The target is a DUF4240 domain-containing protein from Polyangiaceae, possibly just one domain of it. The site is mostly helical, with exposed hydrophobic side chains set among charged ones, and the binder is an antibody Fv. Nothing here was measured at the bench: both the structures and the changes in binding are computed predictions.

Target sequence: MEDEQPFRPTDISEWFWTLIRKAGKNRETLRALLSTLSRDEIHRFHREFEDASVELQTDPFLQHIDEDESEDGVEDIANWVVSQGFEVYQDVWDHPSHIPPHVDVGNREDLYGIAGEVYAARFSQSIGEHEEEDDEENDDDDD

Starting antibody: VH: EVKLHQSGAELVNPGASVKISCKAPGYTYTFSLYEWVKQRPGHGLEWIGEIITSTGLTNYNEKFKDKATFTADTSSNTAYMQLSSLTSDDSAVYYCAKEDFHYWGQGTTVTVSS VL: DIELTQSPSSMYASLGERVTITCKASQDVKKYLNWFQQKPGKSPKTLIYHARTLADGVPSRFSGSGSGQDYSLIISSLEFEDMGIYYCLQYNGLPSTFGGGTKLELK

A model of the two together, with the target as the first chain:
Amino acid sequence: MEDEQPFRPTDISEWFWTLIRKAGKNRETLRALLSTLSRDEIHRFHREFEDASVELQTDPFLQHIDEDESEDGVEDIANWVVSQGFEVYQDVWDHPSHIPPHVDVGNREDLYGIAGEVYAARFSQSIGEHEEEDDEENDDDDD
Amino acid sequence: EVKLHQSGAELVNPGASVKISCKAPGYTYTFSLYEWVKQRPGHGLEWIGEIITSTGLTNYNEKFKDKATFTADTSSNTAYMQLSSLTSDDSAVYYCAKEDFHYWGQGTTVTVSS
Amino acid sequence: DIELTQSPSSMYASLGERVTITCKASQDVKKYLNWFQQKPGKSPKTLIYHARTLADGVPSRFSGSGSGQDYSLIISSLEFEDMGIYYCLQYNGLPSTFGGGTKLELK
């Protein structure tokens, strides 16, 4: 009979929020930062981004988004909020009505897709197919 | 709580250089933001600058631009600050901090003999 | 450079009192402002980050507030272990800068 602790924006790592802050809402700056990271770290950044984003895609935030937004539109709004950094994310978390009711699809401040692009360019593999390094070392020693 | 471990105290002659290390034991990420801070006895705190370990990008306070040099070793997750051409004004406690000052090292006392 | 002005520079307070320390920035720092405590001979310890977020392991009697240029650290009921020097720090603009400190002593 243990209650699980509800999500808080501080459950996303300080490493992630620092990296978002240093990206400065700039896609090319984020690309440069991520391009120097390991495969596992690029994937972790991607996962933490999605974890933060998914928390904004349900009530009480949904009731403040335009009723005719698709699921992809809701995701775009949440990704934009994460991209703005900890201050904006925390403000929306504390005041759900501050979530934007819509965002422009081509917004250059949206940082979501950059990890996937860097991962694919460096490893010739979709980030959705990521496997942890430990499993690779242990299982497939054919050479 | 993440703890930063800095190298030990230094007693040096004027004109010498010292290199202070800062490490987060058990930290496995290659991206880290390290900040360096000076505190003189009875004085306030001064930001010396910062380094992003994964890229080597640095930002220096203009006041320290010719005094401090930052480097990093990504494989060991260690940041370094070298202080050069030491004078008595450089005698201070030097702190590293990490991730927008969320974590602080224990400090490294540098004493420049007069 | 963004100047941070702390008030008061020092104060005496009794156990159980509510203590408020202020930090005024010369320009908007967008809540990129931390509070930390330093005890004699010890390293700094972050109490509050991002203006109002309590750091892990910090007692709930500490809180932060403010936005723009005006920020406060509040100790709701002073305890003996709270003696020391308190600093604000902004990291919105480069160079990052510190307040002058507030020395808190037992009355």

Numbering is sequential along each chain. Antibody residues are labelled heavy or light, and unlabelled residues are the target's. At the start, heavy CDR-H1 lies against W15, T18, L19 and E41, while CDR-H2 reaches K22, L33 and T36. Heavy CDR-H3 and the light chain meet around R21, and light CDR-L2 extends to F86, E87 and D94. Each variant is compared with the working design, the best so far.

The first variant is heavy Y27->N/Y29->F/F31->T, all in CDR-H1. Heavy Y27 grazes W15, heavy Y29 rests on W15, E41 and R44 and hydrogen bonds to R44, and heavy F31 covers W15, T18 and L19. Predicted binding is far weaker, with no reliable pose. Threonine probably cannot fill the hydrophobic patch as phenylalanine does, though the other substitutions may share the blame.

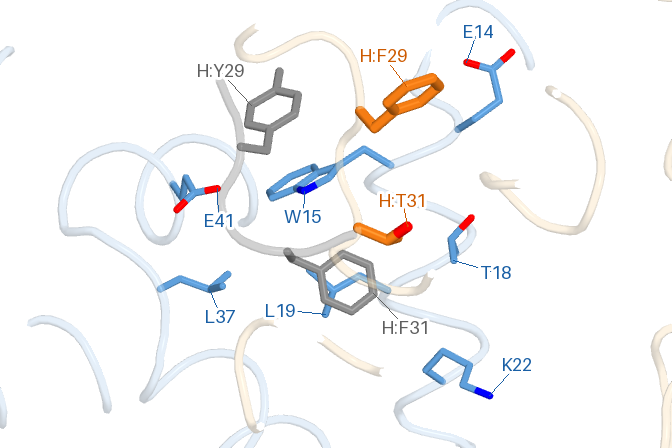
Heavy F31->T/Y29->F overlaid on the earlier pose near W15, T18, L19 and E41, with old side chains gray, new ones orange and target residues blue. Each close-up shows one of several predicted models, with close polar atoms joined by dashes; the description keeps to bonds found in a majority of the models.

In heavy I52->W/D100->T, the CDR-H2 isoleucine being replaced touches L33, and the CDR-H3 aspartate forms a salt bridge with R21. The model predicts much weaker binding and cannot place the antibody with confidence. Threonine has no charge to offer R21, and tryptophan may be too bulky beside L33; either could be responsible.

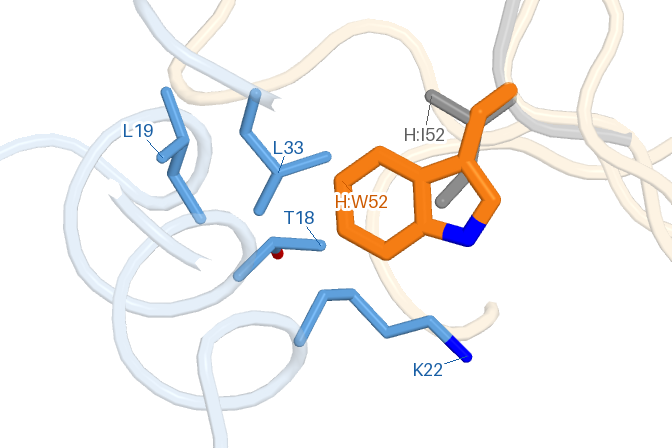
Heavy I52->W overlaid on the earlier pose, near L19, K22 and L33.

Heavy D100->Y/H102->Y replaces the same partner of R21, along with a CDR-H3 histidine that lies against E14. Binding is predicted to be far weaker, and no dependable pose emerges. Losing the salt bridge is a plausible cause, but two large rings could also crowd the loop.

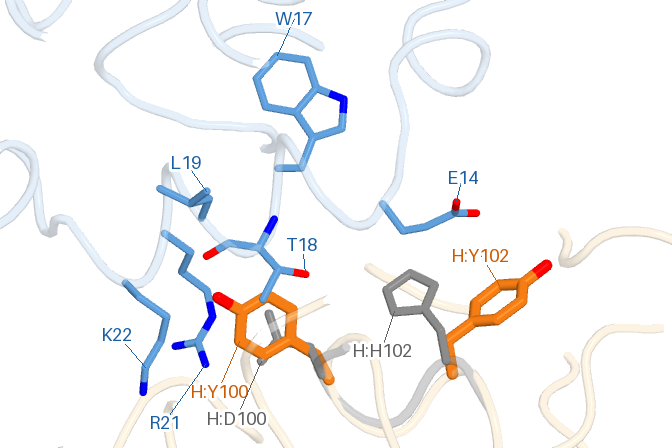
Heavy D100->Y/H102->Y overlaid on the earlier pose, near E14, T18 and R21.

Heavy N59->W changes a CDR-H2 residue that only brushes K22. Predicted binding weakens. The tryptophan does settle against K22, and heavy T30 gains L37, but heavy T30 loses its packing with E41 and heavy F31 its packing with W15. Bulk at the edge seems to unseat more valuable contacts in CDR-H1.

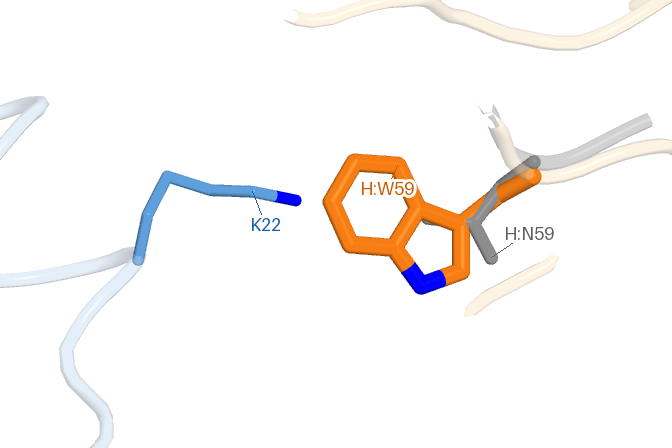
Heavy N59->W beside K22.

Light Y91->F removes a hydroxyl from a CDR-L3 residue that lies along R21 and makes a backbone hydrogen bond with it. Predicted binding is stronger, and this becomes the working design. Phenylalanine keeps both interactions, so the hydroxyl appears unnecessary. Elsewhere, light K31 gains a salt bridge with E87 and light Y49 meets F86, while heavy T55 leaves L33. The benefit may come from a small resettling of the light chain.

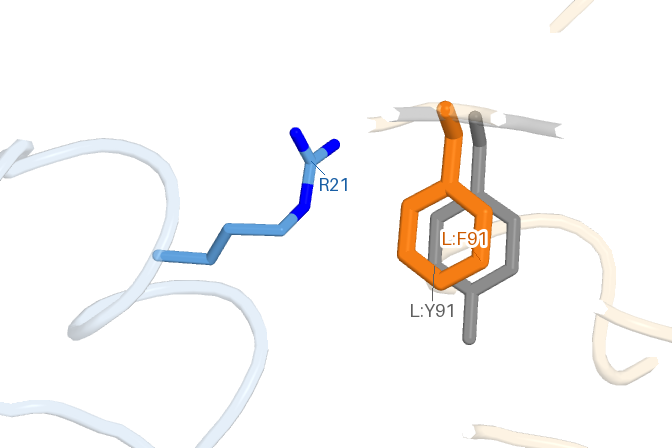
Light Y91->F beside R21.

Heavy Y34->F/light F91->Y pairs a change at a CDR-H1 residue lacking steady target contact with a return to tyrosine beside R21. The result is weaker predicted binding. Heavy F34 still has no steady partner, light Y91 keeps the same hold on R21, and heavy T30 gains L37. These contacts do not explain the decline, but it fits the preference just seen for light F91.

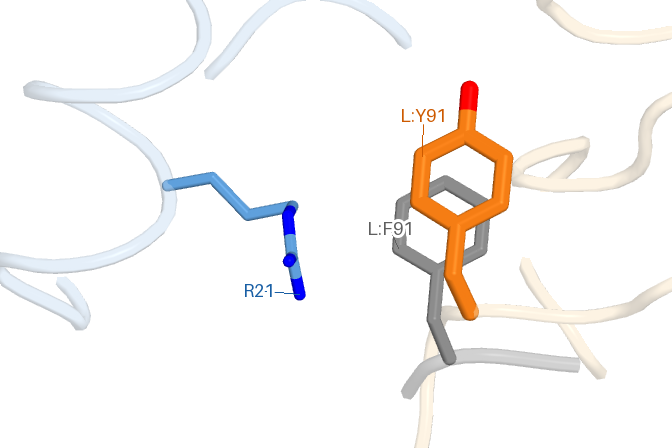
Light F91->Y beside R21.

Next comes heavy Y29->E/H102->R/light R52->H. Heavy Y29 sits on W15, E41 and R44, heavy H102 now hydrogen bonds to E14, and light R52 in CDR-L2 forms a salt bridge with D94. Predicted binding is much weaker, leaving no trustworthy pose. Glutamate could be repelled by E41, and histidine, shorter than arginine and mostly neutral, is a poor partner for D94. The effects cannot be separated.

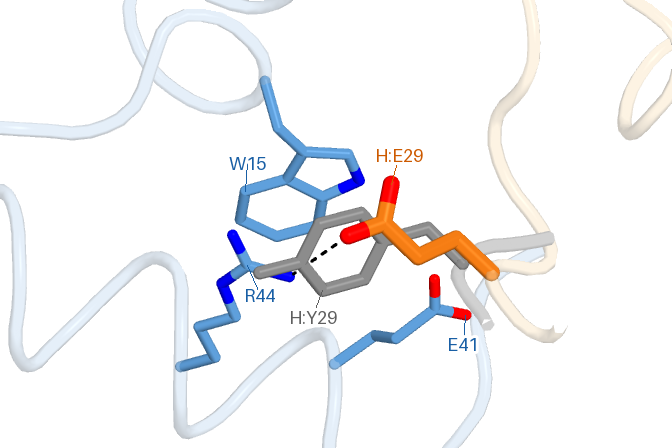
Heavy Y29->E with W15, E41 and R44.

Heavy T30->R/D100->E alters a CDR-H1 threonine that hydrogen bonds to E41 through both side chain and backbone, and lengthens the acid paired with R21. The prediction is for far weaker binding, without a convincing pose. Glutamate keeps the charge, but its extra carbon may spoil the salt bridge's geometry. This variant alone cannot rule out the arginine as the cause.

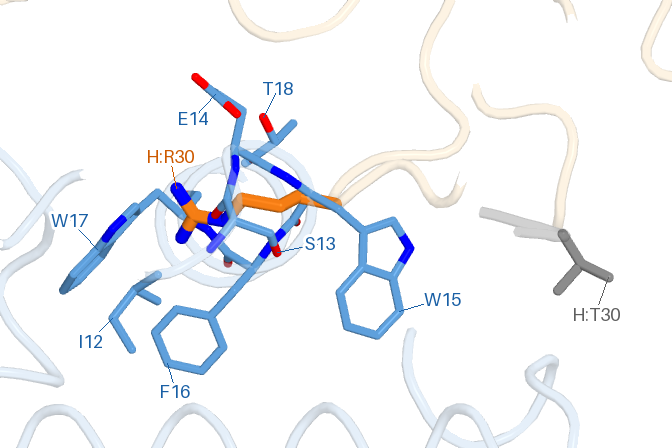
Heavy T30->R overlaid on the earlier pose, near S13, E14, W15 and T18.

Heavy Y29->T/light K30->L exchanges the ring on W15, E41 and R44 and a CDR-L1 lysine that skims E87. Binding is predicted to be weaker. Threonine only grazes W15 and E41, and leucine remains marginal at E87. Heavy T30 gains L37, but heavy H102 loses its hydrogen bond to E14. Threonine is probably too short to span the surface that tyrosine covers.

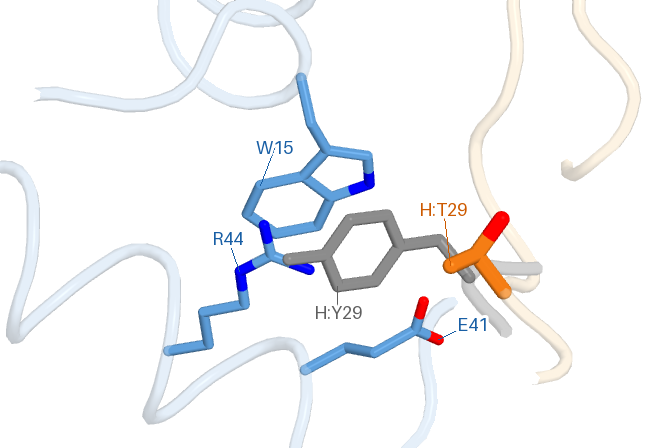
Heavy Y29->T with W15, E41 and R44.

Heavy T30->R/E99->D/light K31->G changes three polar contacts: heavy T30 bonds to E41, heavy E99 in CDR-H3 hydrogen bonds to T18, and light K31 in CDR-L1 pairs with E87. Predicted binding strengthens, and all three substitutions enter the working design. Arginine keeps the backbone bond to E41, stretches over L37 and S38, and hydrogen bonds to the backbone of T36. Heavy D99 and light G31 make only faint contacts; heavy I52 gains packing with L33, and heavy H102 loses its bond to E14. Arginine's reach is a likely contributor, though it is not isolated. Its acceptance here also points to heavy D100->E as the trouble in the earlier pairing.

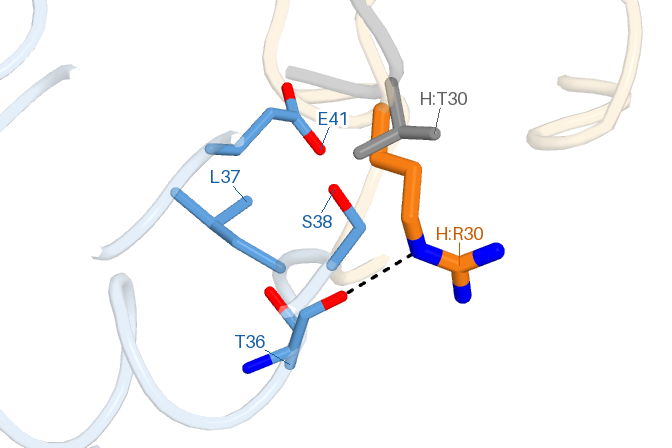
Heavy T30->R with T36, L37, S38 and E41.

In heavy L33->F/D99->E/light T53->E, the CDR-H1 leucine lies against T18 and K22. Heavy D99 just reaches E14, W15 and T18, and light T53 in CDR-L2 just reaches T10, F86 and Q90. Far weaker binding is predicted, and the pose becomes uncertain. Heavy E99 was accommodated before, so suspicion falls on a ring too large for the leucine's space or on the new light-chain acid facing an already acidic target.

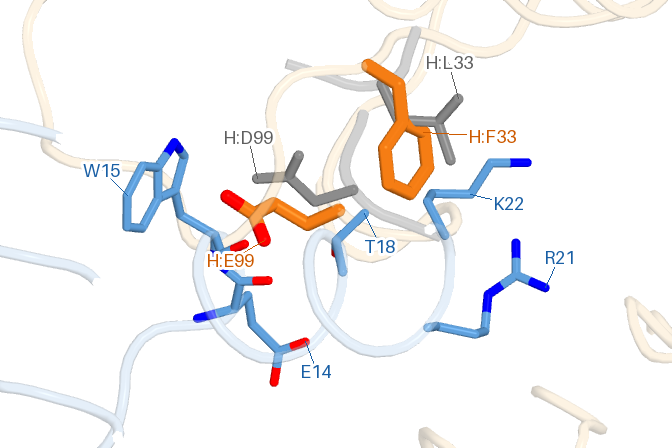
Heavy L33->F/D99->E overlaid on the earlier pose, near E14, W15, T18 and K22.

Heavy F31->S/light F91->Y changes the ring now covering W15, T18, L19 and L37, and the ring along R21. Predicted binding becomes much weaker, with no credible pose. Earlier designs held their pose with light Y91, so serine is the likelier cause. Like threonine before it, it would leave the hydrophobic patch largely uncovered.

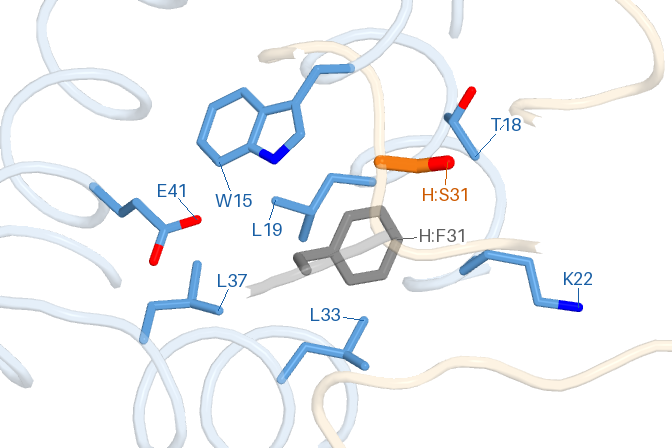
Heavy F31->S overlaid on the earlier pose, near W15, T18, L19 and L37.

Heavy Y29->R/light A55->K replaces the tyrosine on W15, E41 and R44 and a CDR-L2 alanine with no steady target contact. Stronger binding is predicted, and both substitutions are carried forward. Lysine makes a new salt bridge with E14. Arginine is long enough to touch all three of the tyrosine's partners, although it gives up the hydrogen bond and puts a like charge near R44. The new bridge may outweigh that cost, and added positive charge generally suits an acidic target, but neither substitution is tested alone.

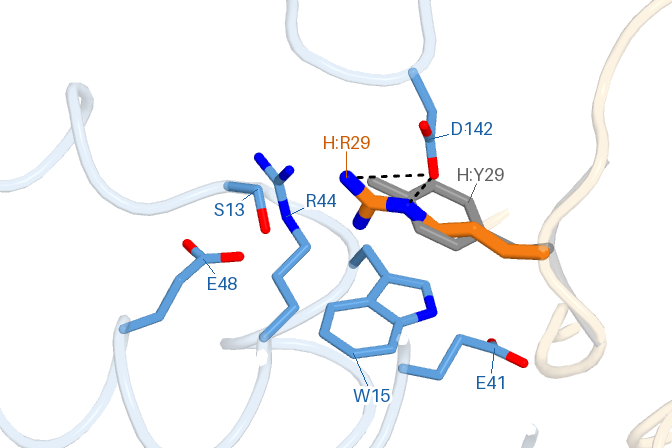
Heavy Y29->R with W15, E41, R44 and E48.

Heavy R30->Q/Y103->L changes the arginine spanning T36, L37, S38 and E41, and a CDR-H3 tyrosine that brushes E14. Predicted binding is far weaker. Glutamine retains L37 and E41 but loses S38 and the bond to T36. Leucine finds no steady partner, and heavy D100 now lies close to the similarly charged E14. Shorter reach in CDR-H1 and repulsion at CDR-H3 may both contribute.

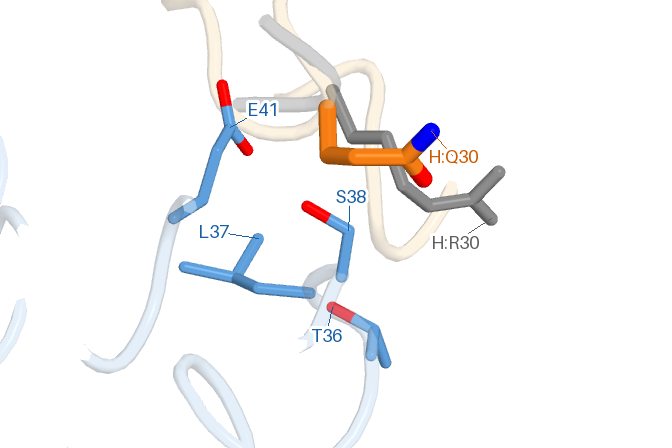
Heavy R30->Q with T36, L37, S38 and E41.

Heavy L33->P is a single substitution of the leucine against T18 and K22. The model gives much weaker binding and a shifted pose. Proline touches S97 instead, heavy R29 loses E41 and R44, and heavy R30 loses S38. Proline restricts the backbone and lacks an amide hydrogen, so it probably distorts CDR-H1 as well as removing the leucine's packing.

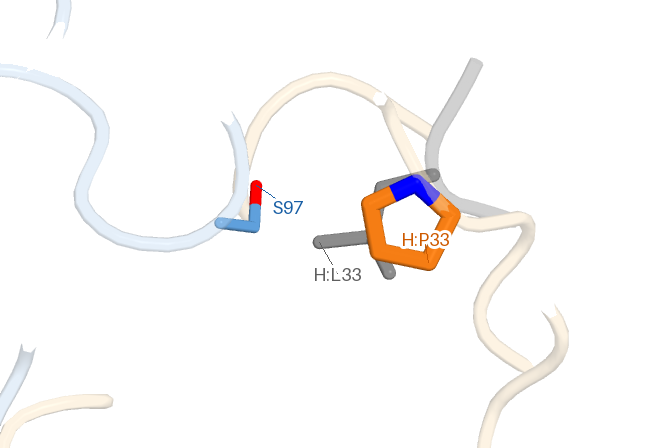
Heavy L33->P near S97, with the earlier binder overlaid on the new pose.

Heavy D99->L/light T53->N replaces residues that now rest on T18 and F86, respectively. Predicted binding is stronger, and the working design takes both. Leucine contacts W15 and T18, a surface that plausibly suits a hydrophobic group better than an acid. Asparagine touches T10 and F86 and hydrogen bonds to Q90. Nearby, heavy D100 gains T18, light R52 gains Q90, and light Y49 trades F86 for T10. Either substitution, or both, could account for the gain.

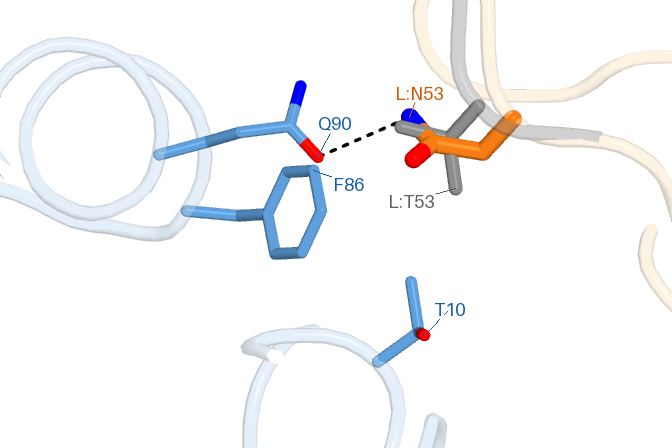
Light T53->N with T10, F86 and Q90.

This is the best design overall, with a confidently modelled interface and far stronger predicted binding than the start. It carries heavy Y29->R/T30->R/E99->L and light K31->G/T53->N/A55->K/Y91->F.

Final antibody: VH: EVKLHQSGAELVNPGASVKISCKAPGYTRRFSLYEWVKQRPGHGLEWIGEIITSTGLTNYNEKFKDKATFTADTSSNTAYMQLSSLTSDDSAVYYCAKLDFHYWGQGTTVTVSS VL: DIELTQSPSSMYASLGERVTITCKASQDVKGYLNWFQQKPGKSPKTLIYHARNLKDGVPSRFSGSGSGQDYSLIISSLEFEDMGIYYCLQFNGLPSTFGGGTKLELK

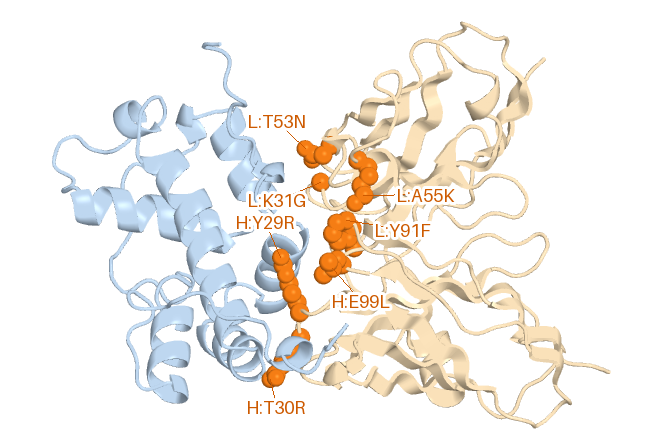
The final complex, with the target pale blue, the antibody pale orange and side chains that differ from the start as orange spheres.

The predictions favor a hydrophobic center bordered by well-placed charges, though most of the evidence comes from combined substitutions. The patch around W15, T18 and L19 is best served by an aromatic heavy F31, flanked by leucines at heavy 33 and 99. Long side chains at heavy 29 and 30, arginines in the best design, cover the stretch from T36 to R44. R21 pairs with a short acid at heavy 100 and lies against light 91, where phenylalanine is preferred to tyrosine. Around the rim, light K55 and R52 meet E14 and D94, and a neutral amide at light 53 reaches Q90. Heavy E50 also pairs with K22, but is never varied.

The predictions argue against small polar residues at heavy 31, short or acidic ones at heavy 29, proline at heavy 33 and tryptophan at heavy 59. Extra bulk at heavy 33 or 52 is also suspect, and every variant that replaces heavy D100, even with glutamate, has far weaker predicted binding.